Q: What stands out at this site on the target, a bacterial ester cyclase?

A: A valine on one of its helices, which two phenylalanines of the starting minibinder press against. No binding has been measured, so every structure and outcome here is a computer prediction.

Q: The target sequence is: MFATTIKKARFIAAAAVIAASSTSAFAQDAMGVVNKYLVAWNAQNSTVAASILAEDARYYDSALGATVEGREEAKAQVIDAFMNAAPDIYWNLVGSPVISGQQVAFEWVLGGTNTGDWADGTPATGKSFRIYGMSNFTVEGDKVIAQSDYYDALNFYKQLGLD

The 72-residue starting binder is: SSESEEEFEREVRELLKEVFGFSDEEVDSIVEKYKERGVEFSEFFRELLEYYEETSEAAREQRRRRRRGRRR

Structure prediction before any mutation:
Amino acid sequence: MFATTIKKARFIAAAAVIAASSTSAFAQDAMGVVNKYLVAWNAQNSTVAASILAEDARYYDSALGATVEGREEAKAQVIDAFMNAAPDIYWNLVGSPVISGQQVAFEWVLGGTNTGDWADGTPATGKSFRIYGMSNFTVEGDKVIAQSDYYDALNFYKQLGLD
Amino acid sequence: SSESEEEFEREVRELLKEVFGFSDEEVDSIVEKYKERGVEFSEFFRELLEYYEETSEAAREQRRRRRRGRRR
């Protein structure tokens, strides 16, 4: 035994996400919505991931330097772009989230292999990447109404050989 | 066998619905998309199921420790 050992690094990351959720009693509904969103990303299911965003959600990505307005735009410009560029993408919590009411903030790691072309026409580089960042989510009901992702775009581009 | 594969899928669907709170339609989409992708789908869900079981044991263990502490 076996193939299970090789996958323990991903198990540990997923376990940290689930354990952090189970220890946050009052804010679990907001953290629960964030957990669904992360599962959809780790399942490479952009339709389900986008459906967790509110129709008029605001989606800030620090590499874009701009807020994308609305679920459909966020799906096209961010979610589909990443999942097409890296069909093996994973996105996991690092450490414990900070939860305040309906706001959830957390450090994360995002990784994969750039085997697909980027939405701006940049060809696939074939390189693997593993970047760290932080996000702030605002949840209302069962939807994300605001998401801000912060990560080092220069480091990301260097890993891909695009600098 | 096909019995094990059907049981595996049932457990994955239950995990997605009951623990993560996905709707039936979301669960269908997740499961059907993973079936299209093959082996990687099975490995990913098996990893999540194992981690859920480990986390559930940790949560039960934490609850048992709290009960022992109160008895003192």
């Amino acid at each position: 035994m076996f193939a299970t050992t090789i996958k323990k690094a991903r198990f540990i990351a997923a376990a940290a996400v689930i354990a952090a959720s189970s220890t946050s009693a009052f804010a679990q509904d907001a953290m629960g919505v964030v957990n669904k969103y992360l599962v959809a990303w780790n399942a490479q299911n952009s339709t389900v991931a986008a459906s967790i965003l509110a129709e008029d959600a605001r989606y800030y990505d620090s590499a874009l330097g701009a807020t994308v307005e609305g679920r459909e735009e966020a799906k096209a410009q961010v979610i589909d772009a990443f999942m097409n560029a890296a069909p093996d993408i994973y996105w996991n919590l690092v450490g414990s989230p900070v939860i305040s009411g309906q706001q959830v903030a957390f450090e994360w790691v995002l990784g994969g292999t750039n085997t697909g072309d980027w939405a701006d026409g940049t060809p696939a580089t074939g390189k693997s990447f593993r970047i760290y960042g932080m996000s702030n989510f605002t949840v209302e009901g069962d939807k994300v109404i605001a998401q801000s992702d912060y990560y080092d775009a220069l480091n990301f581009y260097k890993q891909l050989g695009l600098d | 066998s096909s019995e094990s594969e059907e049981e595996f899928e049932r457990e994955v669907r239950e995990l997605l619905k009951e623990v993560f709170g996905f709707s039936d339609e979301e669960v269908d989409s997740i499961v059907e998309k993973y079936k299209e992708r093959g082996v990687e789908f099975s490995e990913f869900f098996r990893e999540l199921l194992e981690y859920y079981e480990e986390t559930s044991e940790a949560a039960r263990e934490q609850r048992r420790r709290r009960r022992r502490g109160r008895r003192r």

How do they meet?

A: The binder's Phe20 and Phe22 cover that valine, the target's Val39, while its second helix hydrogen-bonds to the target's Gln44 and Asn45. Each step edits the best binder so far, called the reference.

Q: After changing glutamate 54 to methionine, how does the binder compare with the starting design?

A: It is predicted to bind better and becomes the reference. Glu54, in the third helix, has no lasting contact, whereas Met54 rests against Leu93 on a target strand. A flexible nonpolar chain probably suits that leucine better than a charge does. The binder also shifts, bringing its Phe45 onto the target's Ala15.

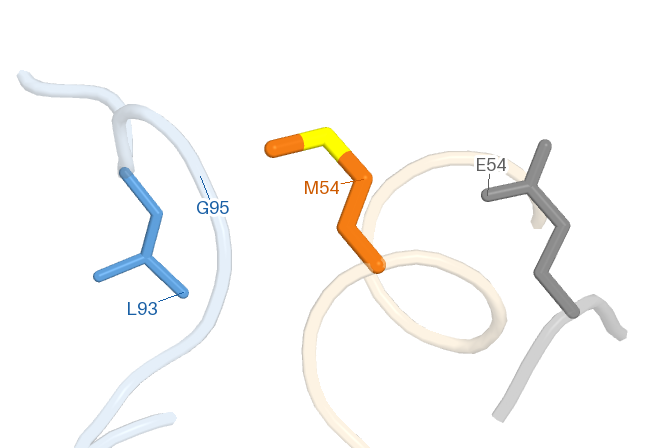
Glutamate 54 to methionine near the target's Leu93 and Gly95, with the old side chain gray, the new one orange and target residues blue. In every panel, a dashed line is a polar contact in that particular model; the discussion ignores those that don't recur across predictions.

Q: Would leucine 15 to phenylalanine, with leucine 48 to glutamate, be preferred for engaging the target?

A: No, the reference is predicted to bind far better. Leu15, in the first helix, grazes the target's Ala19, and Leu48, in the third, lies against its Val39. The variant has no reliable placement. A charge beside that valine could be costly, but the added ring may also contribute.

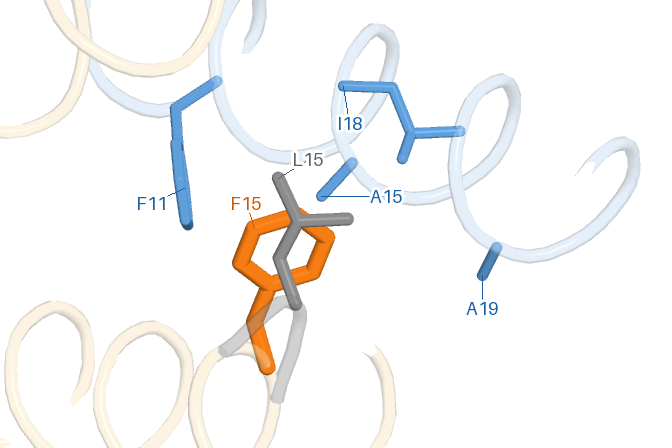
Leucine 15 to phenylalanine near the target's Phe11, Ala15, Ile18 and Ala19.

Q: Would you expect tyrosine 51 to glutamine to destabilise the complex?

A: No, it is likely much more stable, and this becomes the reference. Tyr51, in the third helix, touches the target's Leu38 and Val39 and hydrogen-bonds to Asn42, Asn92 and the Trp91 backbone. Gln51 instead bonds to both the side chain and backbone of the target's Asn35, as an amide is well equipped to do.

Losing the ring may let the binder settle differently. It shifts, giving up contacts with the target's Ala15 and Ile18, while its Phe8 reaches the target's Ile6 and its Glu11 forms a salt bridge with Arg10.

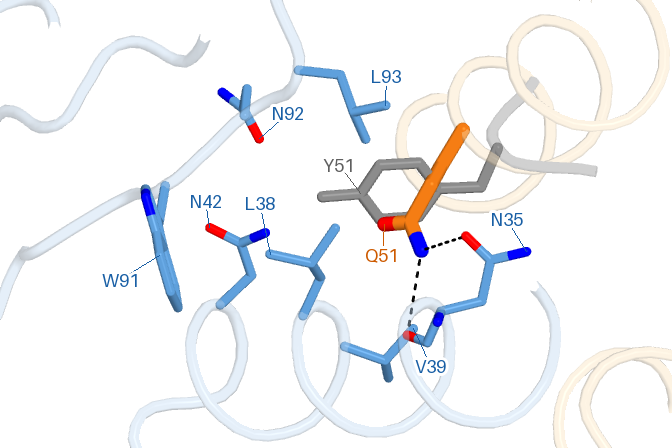
Tyrosine 51 to glutamine among the target's Asn35, Leu38, Val39, Asn42 and Asn92.

Q: Tell me what arginine 67 to leucine does to affinity.

A: Predicted affinity stays about the same, so the edit is not kept. Neither side chain, near the binder's C-terminus, holds on to the target. A salt bridge appears between the binder's Glu3 and the target's Arg10, without evident benefit.

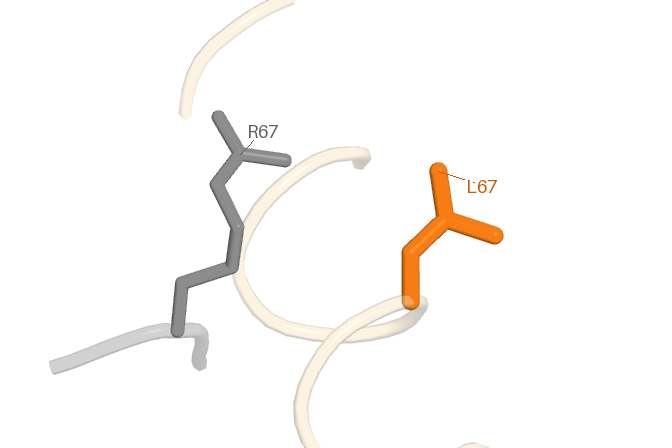
Arginine 67 to leucine, with no target residue close enough to draw.

Q: Does the glutamate 26 to lysine variant bind less well than the reference?

A: Yes, far less well in the prediction, with no dependable pose. Glu26, in the second helix, only brushes the target's Lys36 and Ser51, but a lysine here would put two positive charges close together. Repulsion is a plausible cause.

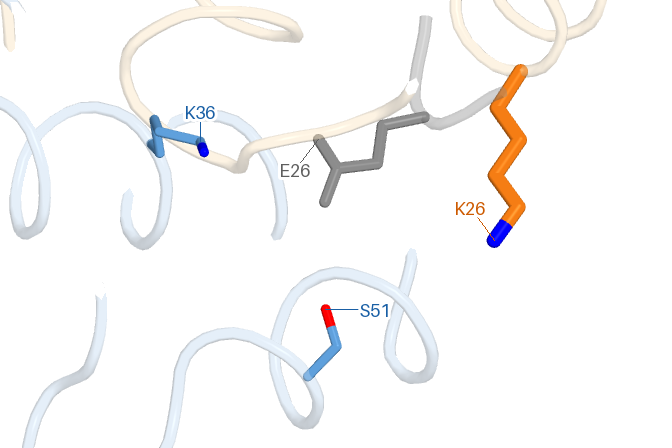
Glutamate 26 to lysine beside the target's Lys36 and Ser51.

Q: How does the binder compare after glutamate 26 to aspartate?

A: It is predicted to bind comparably, and Glu26 stays. The shorter Asp26 leans on the target's Val48, and the binder's Val19 picks up the target's Phe26. Both acids work here, suggesting that charge matters more than length.

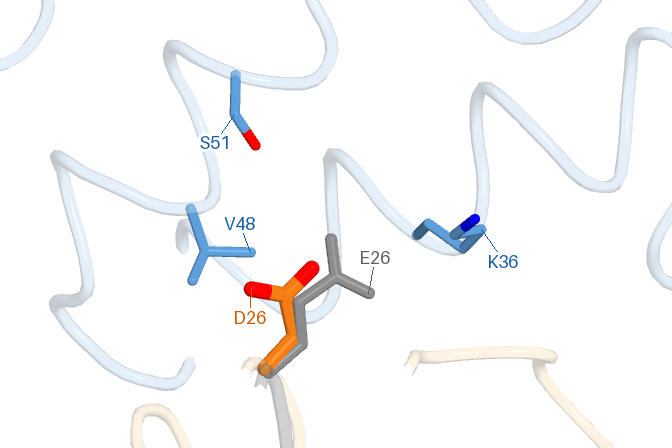
Glutamate 26 to aspartate near the target's Lys36, Val48 and Ser51.

Q: Would phenylalanine 8 to isoleucine, with leucine 16 to alanine, be preferred?

A: No, the reference is expected to bind far better. In the first helix, position 8 trades the target's Ile6 for Phe11, and position 16 loses its light touch on Val39. The binder shifts, losing contact with the target's Arg10 and Val17. Smaller side chains may support this helix less well, though neither edit can be singled out.

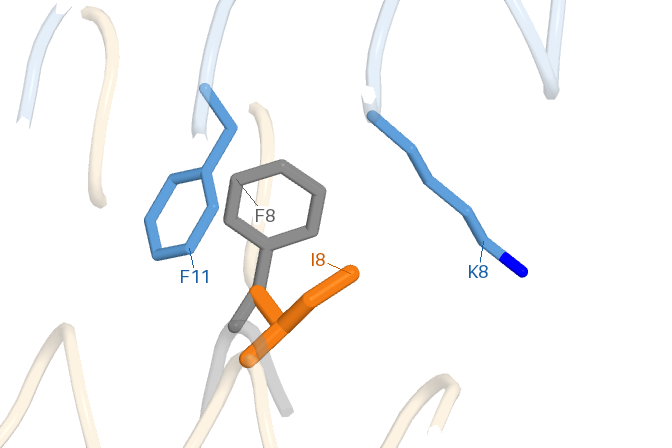
Phenylalanine 8 to isoleucine near the target's Lys8 and Phe11.

Q: Would you expect phenylalanine 22 to glutamine to destabilise the complex?

A: Yes, it is likely strongly destabilised, and no convincing arrangement emerges. From the loop after the first helix, Phe22 covers the target's Val39 and Lys36. A polar amide is probably a poor substitute for a ring against valine and the carbon stem of lysine.

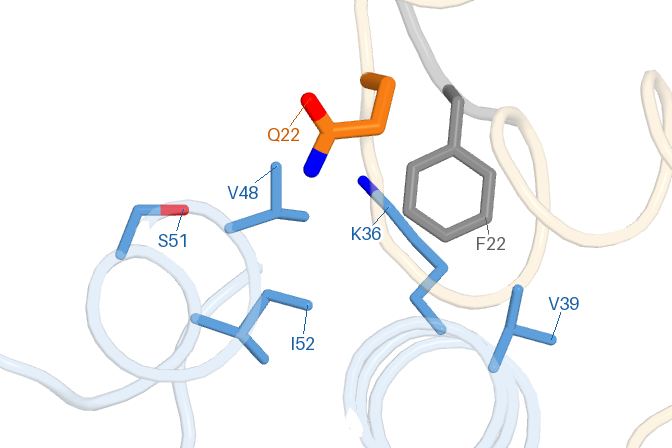
Phenylalanine 22 to glutamine near the target's Lys36, Val39 and Val48.

Q: What does glutamate 7 to histidine do to affinity?

A: It leaves predicted affinity essentially unchanged, and the reference stands. Glu7, in the first helix, forms a salt bridge with the target's Arg10. His7 lies against Arg10 and Ile6 and hydrogen-bonds to the latter's backbone. The binder's Phe8 gains a contact, but its Glu11 loses a salt bridge and its Leu49 some packing, so gains and losses may cancel.

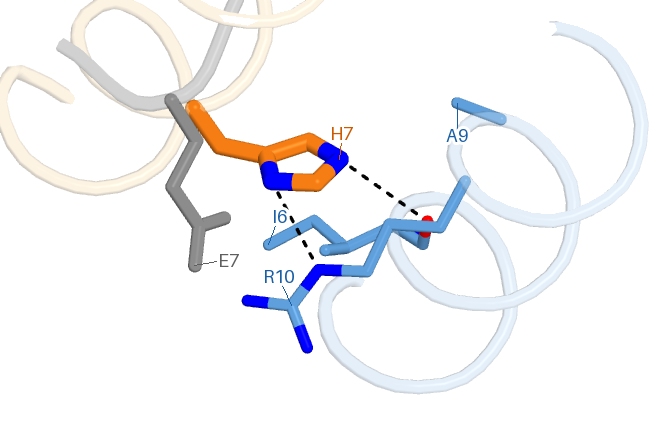
Glutamate 7 to histidine beside the target's Ile6, Ala9 and Arg10.

Q: Does glutamine 51 to valine make the binder bind less well?

A: Yes, the prediction is much worse. Valine's side chain cannot hydrogen-bond and hardly reaches the target's Asn35. With tyrosine also trailing glutamine, the position seems to need a well-placed polar group, and simply removing bulk is not enough.

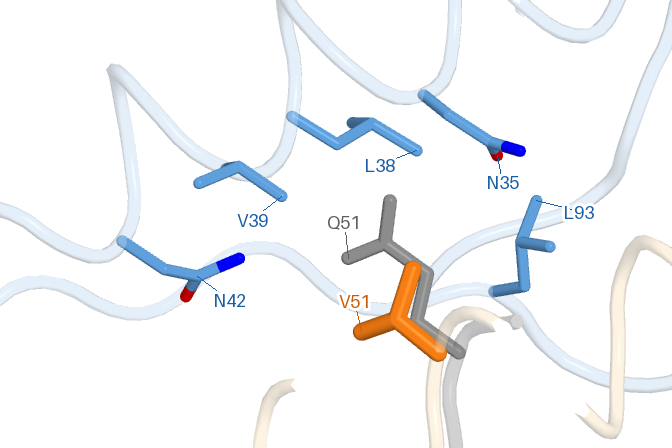
Glutamine 51 to valine near the target's Asn35, Leu38 and Val39.

Q: Following lysine 33 to glutamine, how does the binder compare?

A: It is predicted to bind worse. Lys33, in the second helix, lies along the target's Gln44 and Asn45, and Gln33 adds hydrogen bonds to both. However, the binder shifts, and its first helix loses Phe8's contact with the target's Ile6 and Glu11's with Arg10. The local gain may cost more elsewhere.

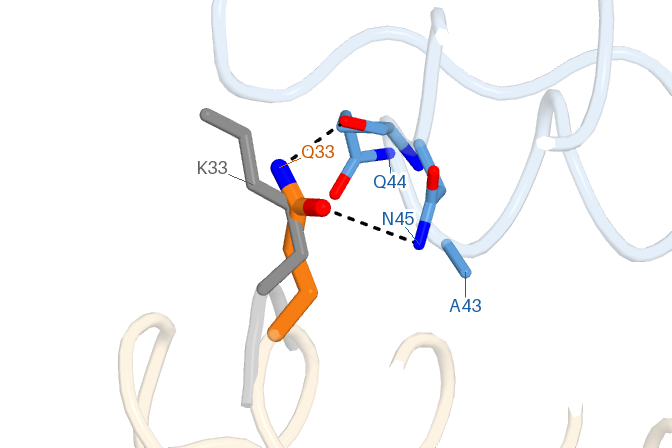
Lysine 33 to glutamine beside the target's Ala43, Gln44 and Asn45.

Q: Would alanine 58 to glutamate be preferred?

A: No, the reference is far ahead in predicted binding. Ala58, in the third helix, sits against Pro97 in a target loop. Glu58 finds no stable partner, and the binder takes a different pose. That spot probably cannot accommodate a larger, charged group.

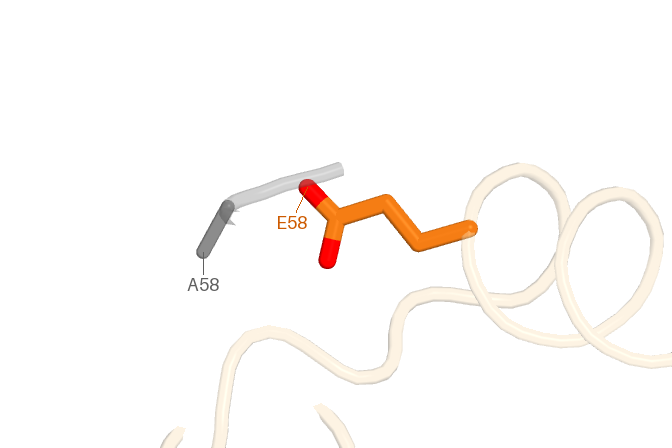
Alanine 58 to glutamate, with no target residue close enough to draw.

Q: Would you expect glutamine 62 to methionine to destabilise the complex?

A: No, stability likely stays about the same, and Gln62 remains. Farther along the third helix, it hydrogen-bonds to the backbone of the target's Ile99, while Met62 makes no regular contact. This peripheral bond appears dispensable.

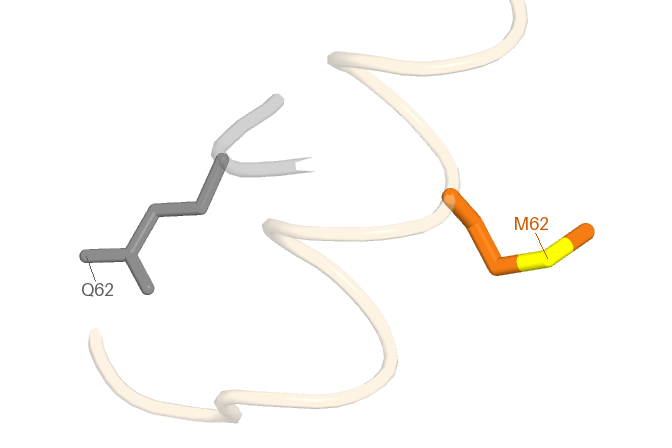
Glutamine 62 to methionine, with no target residue close enough to draw.

Q: Tell me what methionine 54 to phenylalanine does to affinity.

A: It lowers predicted affinity. Both side chains touch the target's Leu93 and Gly95, so the contacts don't explain the drop. Perhaps methionine adapts to this surface better than a rigid ring.

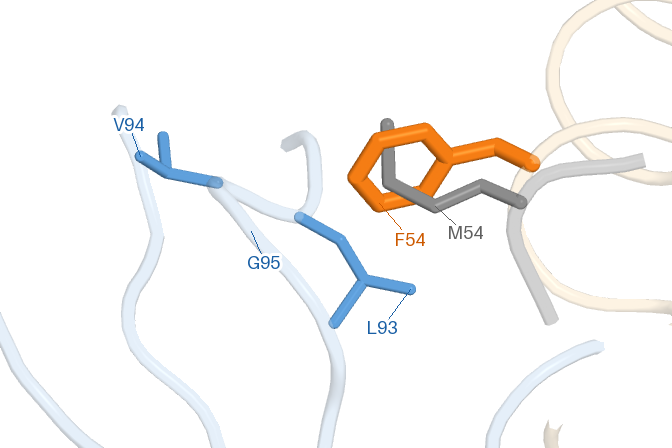
Methionine 54 to phenylalanine beside the target's Leu93, Val94 and Gly95.

Q: With phenylalanine 22 to tyrosine and tyrosine 52 to serine, does the variant bind less well?

A: Yes, it is predicted to bind far less well, and its placement is uncertain. One edit adds a hydroxyl to the ring covering the target's Lys36 and Val39. The other removes a third-helix ring that rests on the target's Ala16 and Phe26. Either could be responsible.

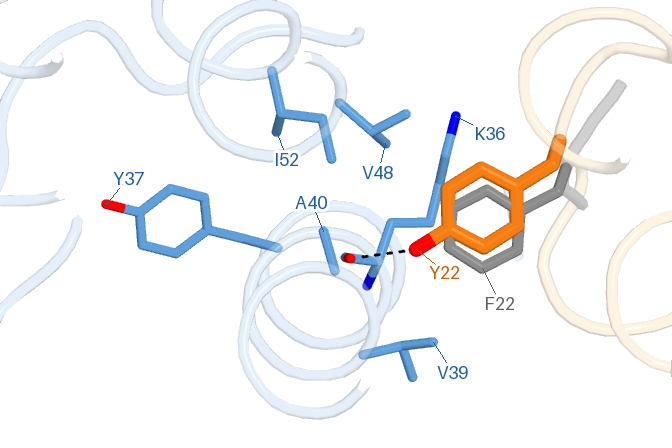
Phenylalanine 22 to tyrosine near the target's Lys36, Val39 and Val48.

Q: How does the binder compare after serine 4 to threonine and lysine 33 to serine?

A: It is predicted to bind better, and both edits enter the reference. Position 4 has no persistent target contact either way. Ser33 gives up lysine's contact with the target's Gln44 but hydrogen-bonds to Asn45. Glutamine makes that bond too and fares worse, so serine's small size may matter, though Thr4 could share the credit.

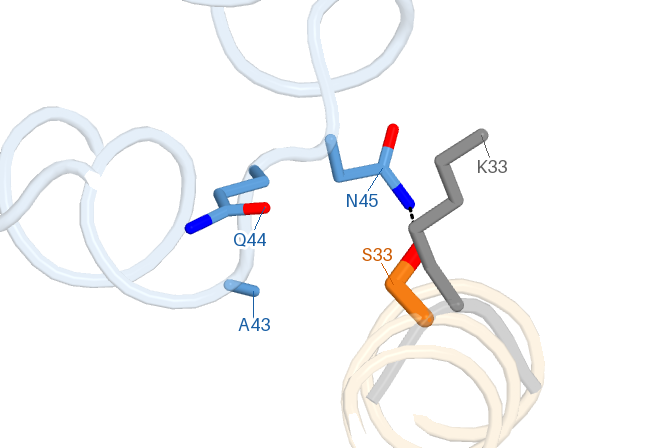
Lysine 33 to serine beside the target's Ala43, Gln44 and Asn45.

Q: Would phenylalanine 44 to alanine, with serine 56 to threonine, be preferred?

A: No, neither design is predicted to bind better, so the reference stays. In the third helix, Phe44 no longer contacts the target as it does in the starting design, and neither does Ala44. Thr56 just skims the target's Phe26. Contacts with the target's Ile12 and Ile99 lapse at little apparent cost.

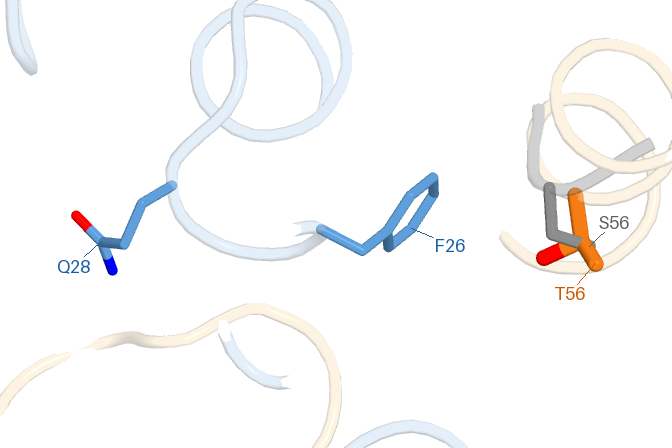
Serine 56 to threonine near the target's Phe26 and Gln28.

Q: Would you expect serine 42 to arginine, with arginine 60 to lysine, to destabilise the complex?

A: No, stability is likely similar, and neither third-helix edit is kept. Arg42 reaches the target's Ile6 where serine has no partner, while position 60 stays out of contact. The added touch seems to contribute little.

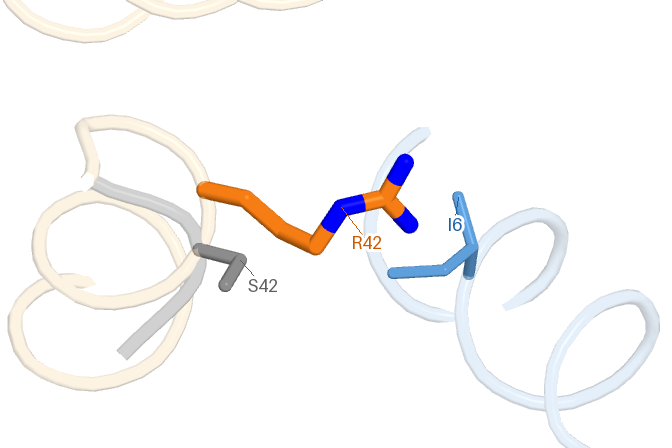
Serine 42 to arginine near the target's Ile6.

Q: What does alanine 59 to glycine do to affinity?

A: Predicted affinity hardly moves, and Ala59 stays. Its slight contact with the target's Ile99 disappears, as do Ala58's with Pro97 and Gln62's with Ile99, while the binder's Val19 gains the target's Ala20. This end of the third helix appears to tolerate some loosening.

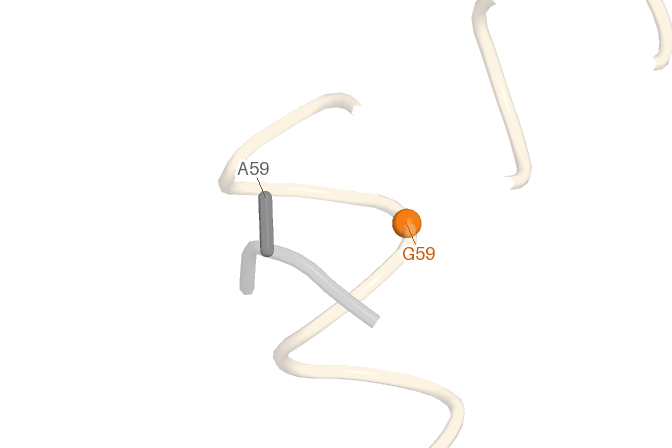
Alanine 59 to glycine, with no target residue close enough to draw.

Q: Which design is best overall?

A: The one carrying Thr4, Ser33, Gln51 and Met54. It is predicted to bind far better than the starting design, with a confidently modelled interface.

Its sequence is: SSETEEEFEREVRELLKEVFGFSDEEVDSIVESYKERGVEFSEFFRELLEQYEMTSEAAREQRRRRRRGRRR

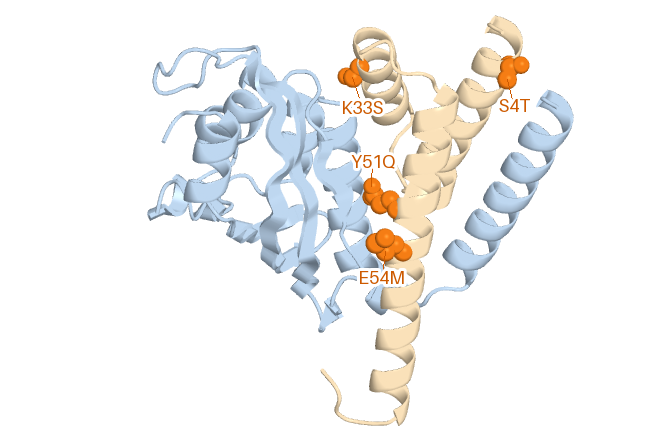
The final complex, with the target pale blue, the binder pale orange and side chains that differ from the start as orange spheres.

Q: What does this target want from a binder?

A: The predictions favor nonpolar cover for the target's Val39, supplied by the binder's Phe20, Phe22, Ile30 and Leu48. Around that, they favor glutamine at 51 to pair with the target's Asn35, methionine at 54 against Leu93, and an acid at 26 near Lys36. Serine at 33 suits the target's Asn45, though its benefit is seen only alongside Thr4. The binder's Phe8, Glu11 and Tyr52 meet the target's first helix, but their individual worth is unresolved.

The predictions argue against glutamine at 22 or 33, lysine at 26, valine or tyrosine at 51, phenylalanine at 54, and glutamate in place of the small Ala58. Extra contacts alone are no guide, especially when making them shifts the rest of the binder.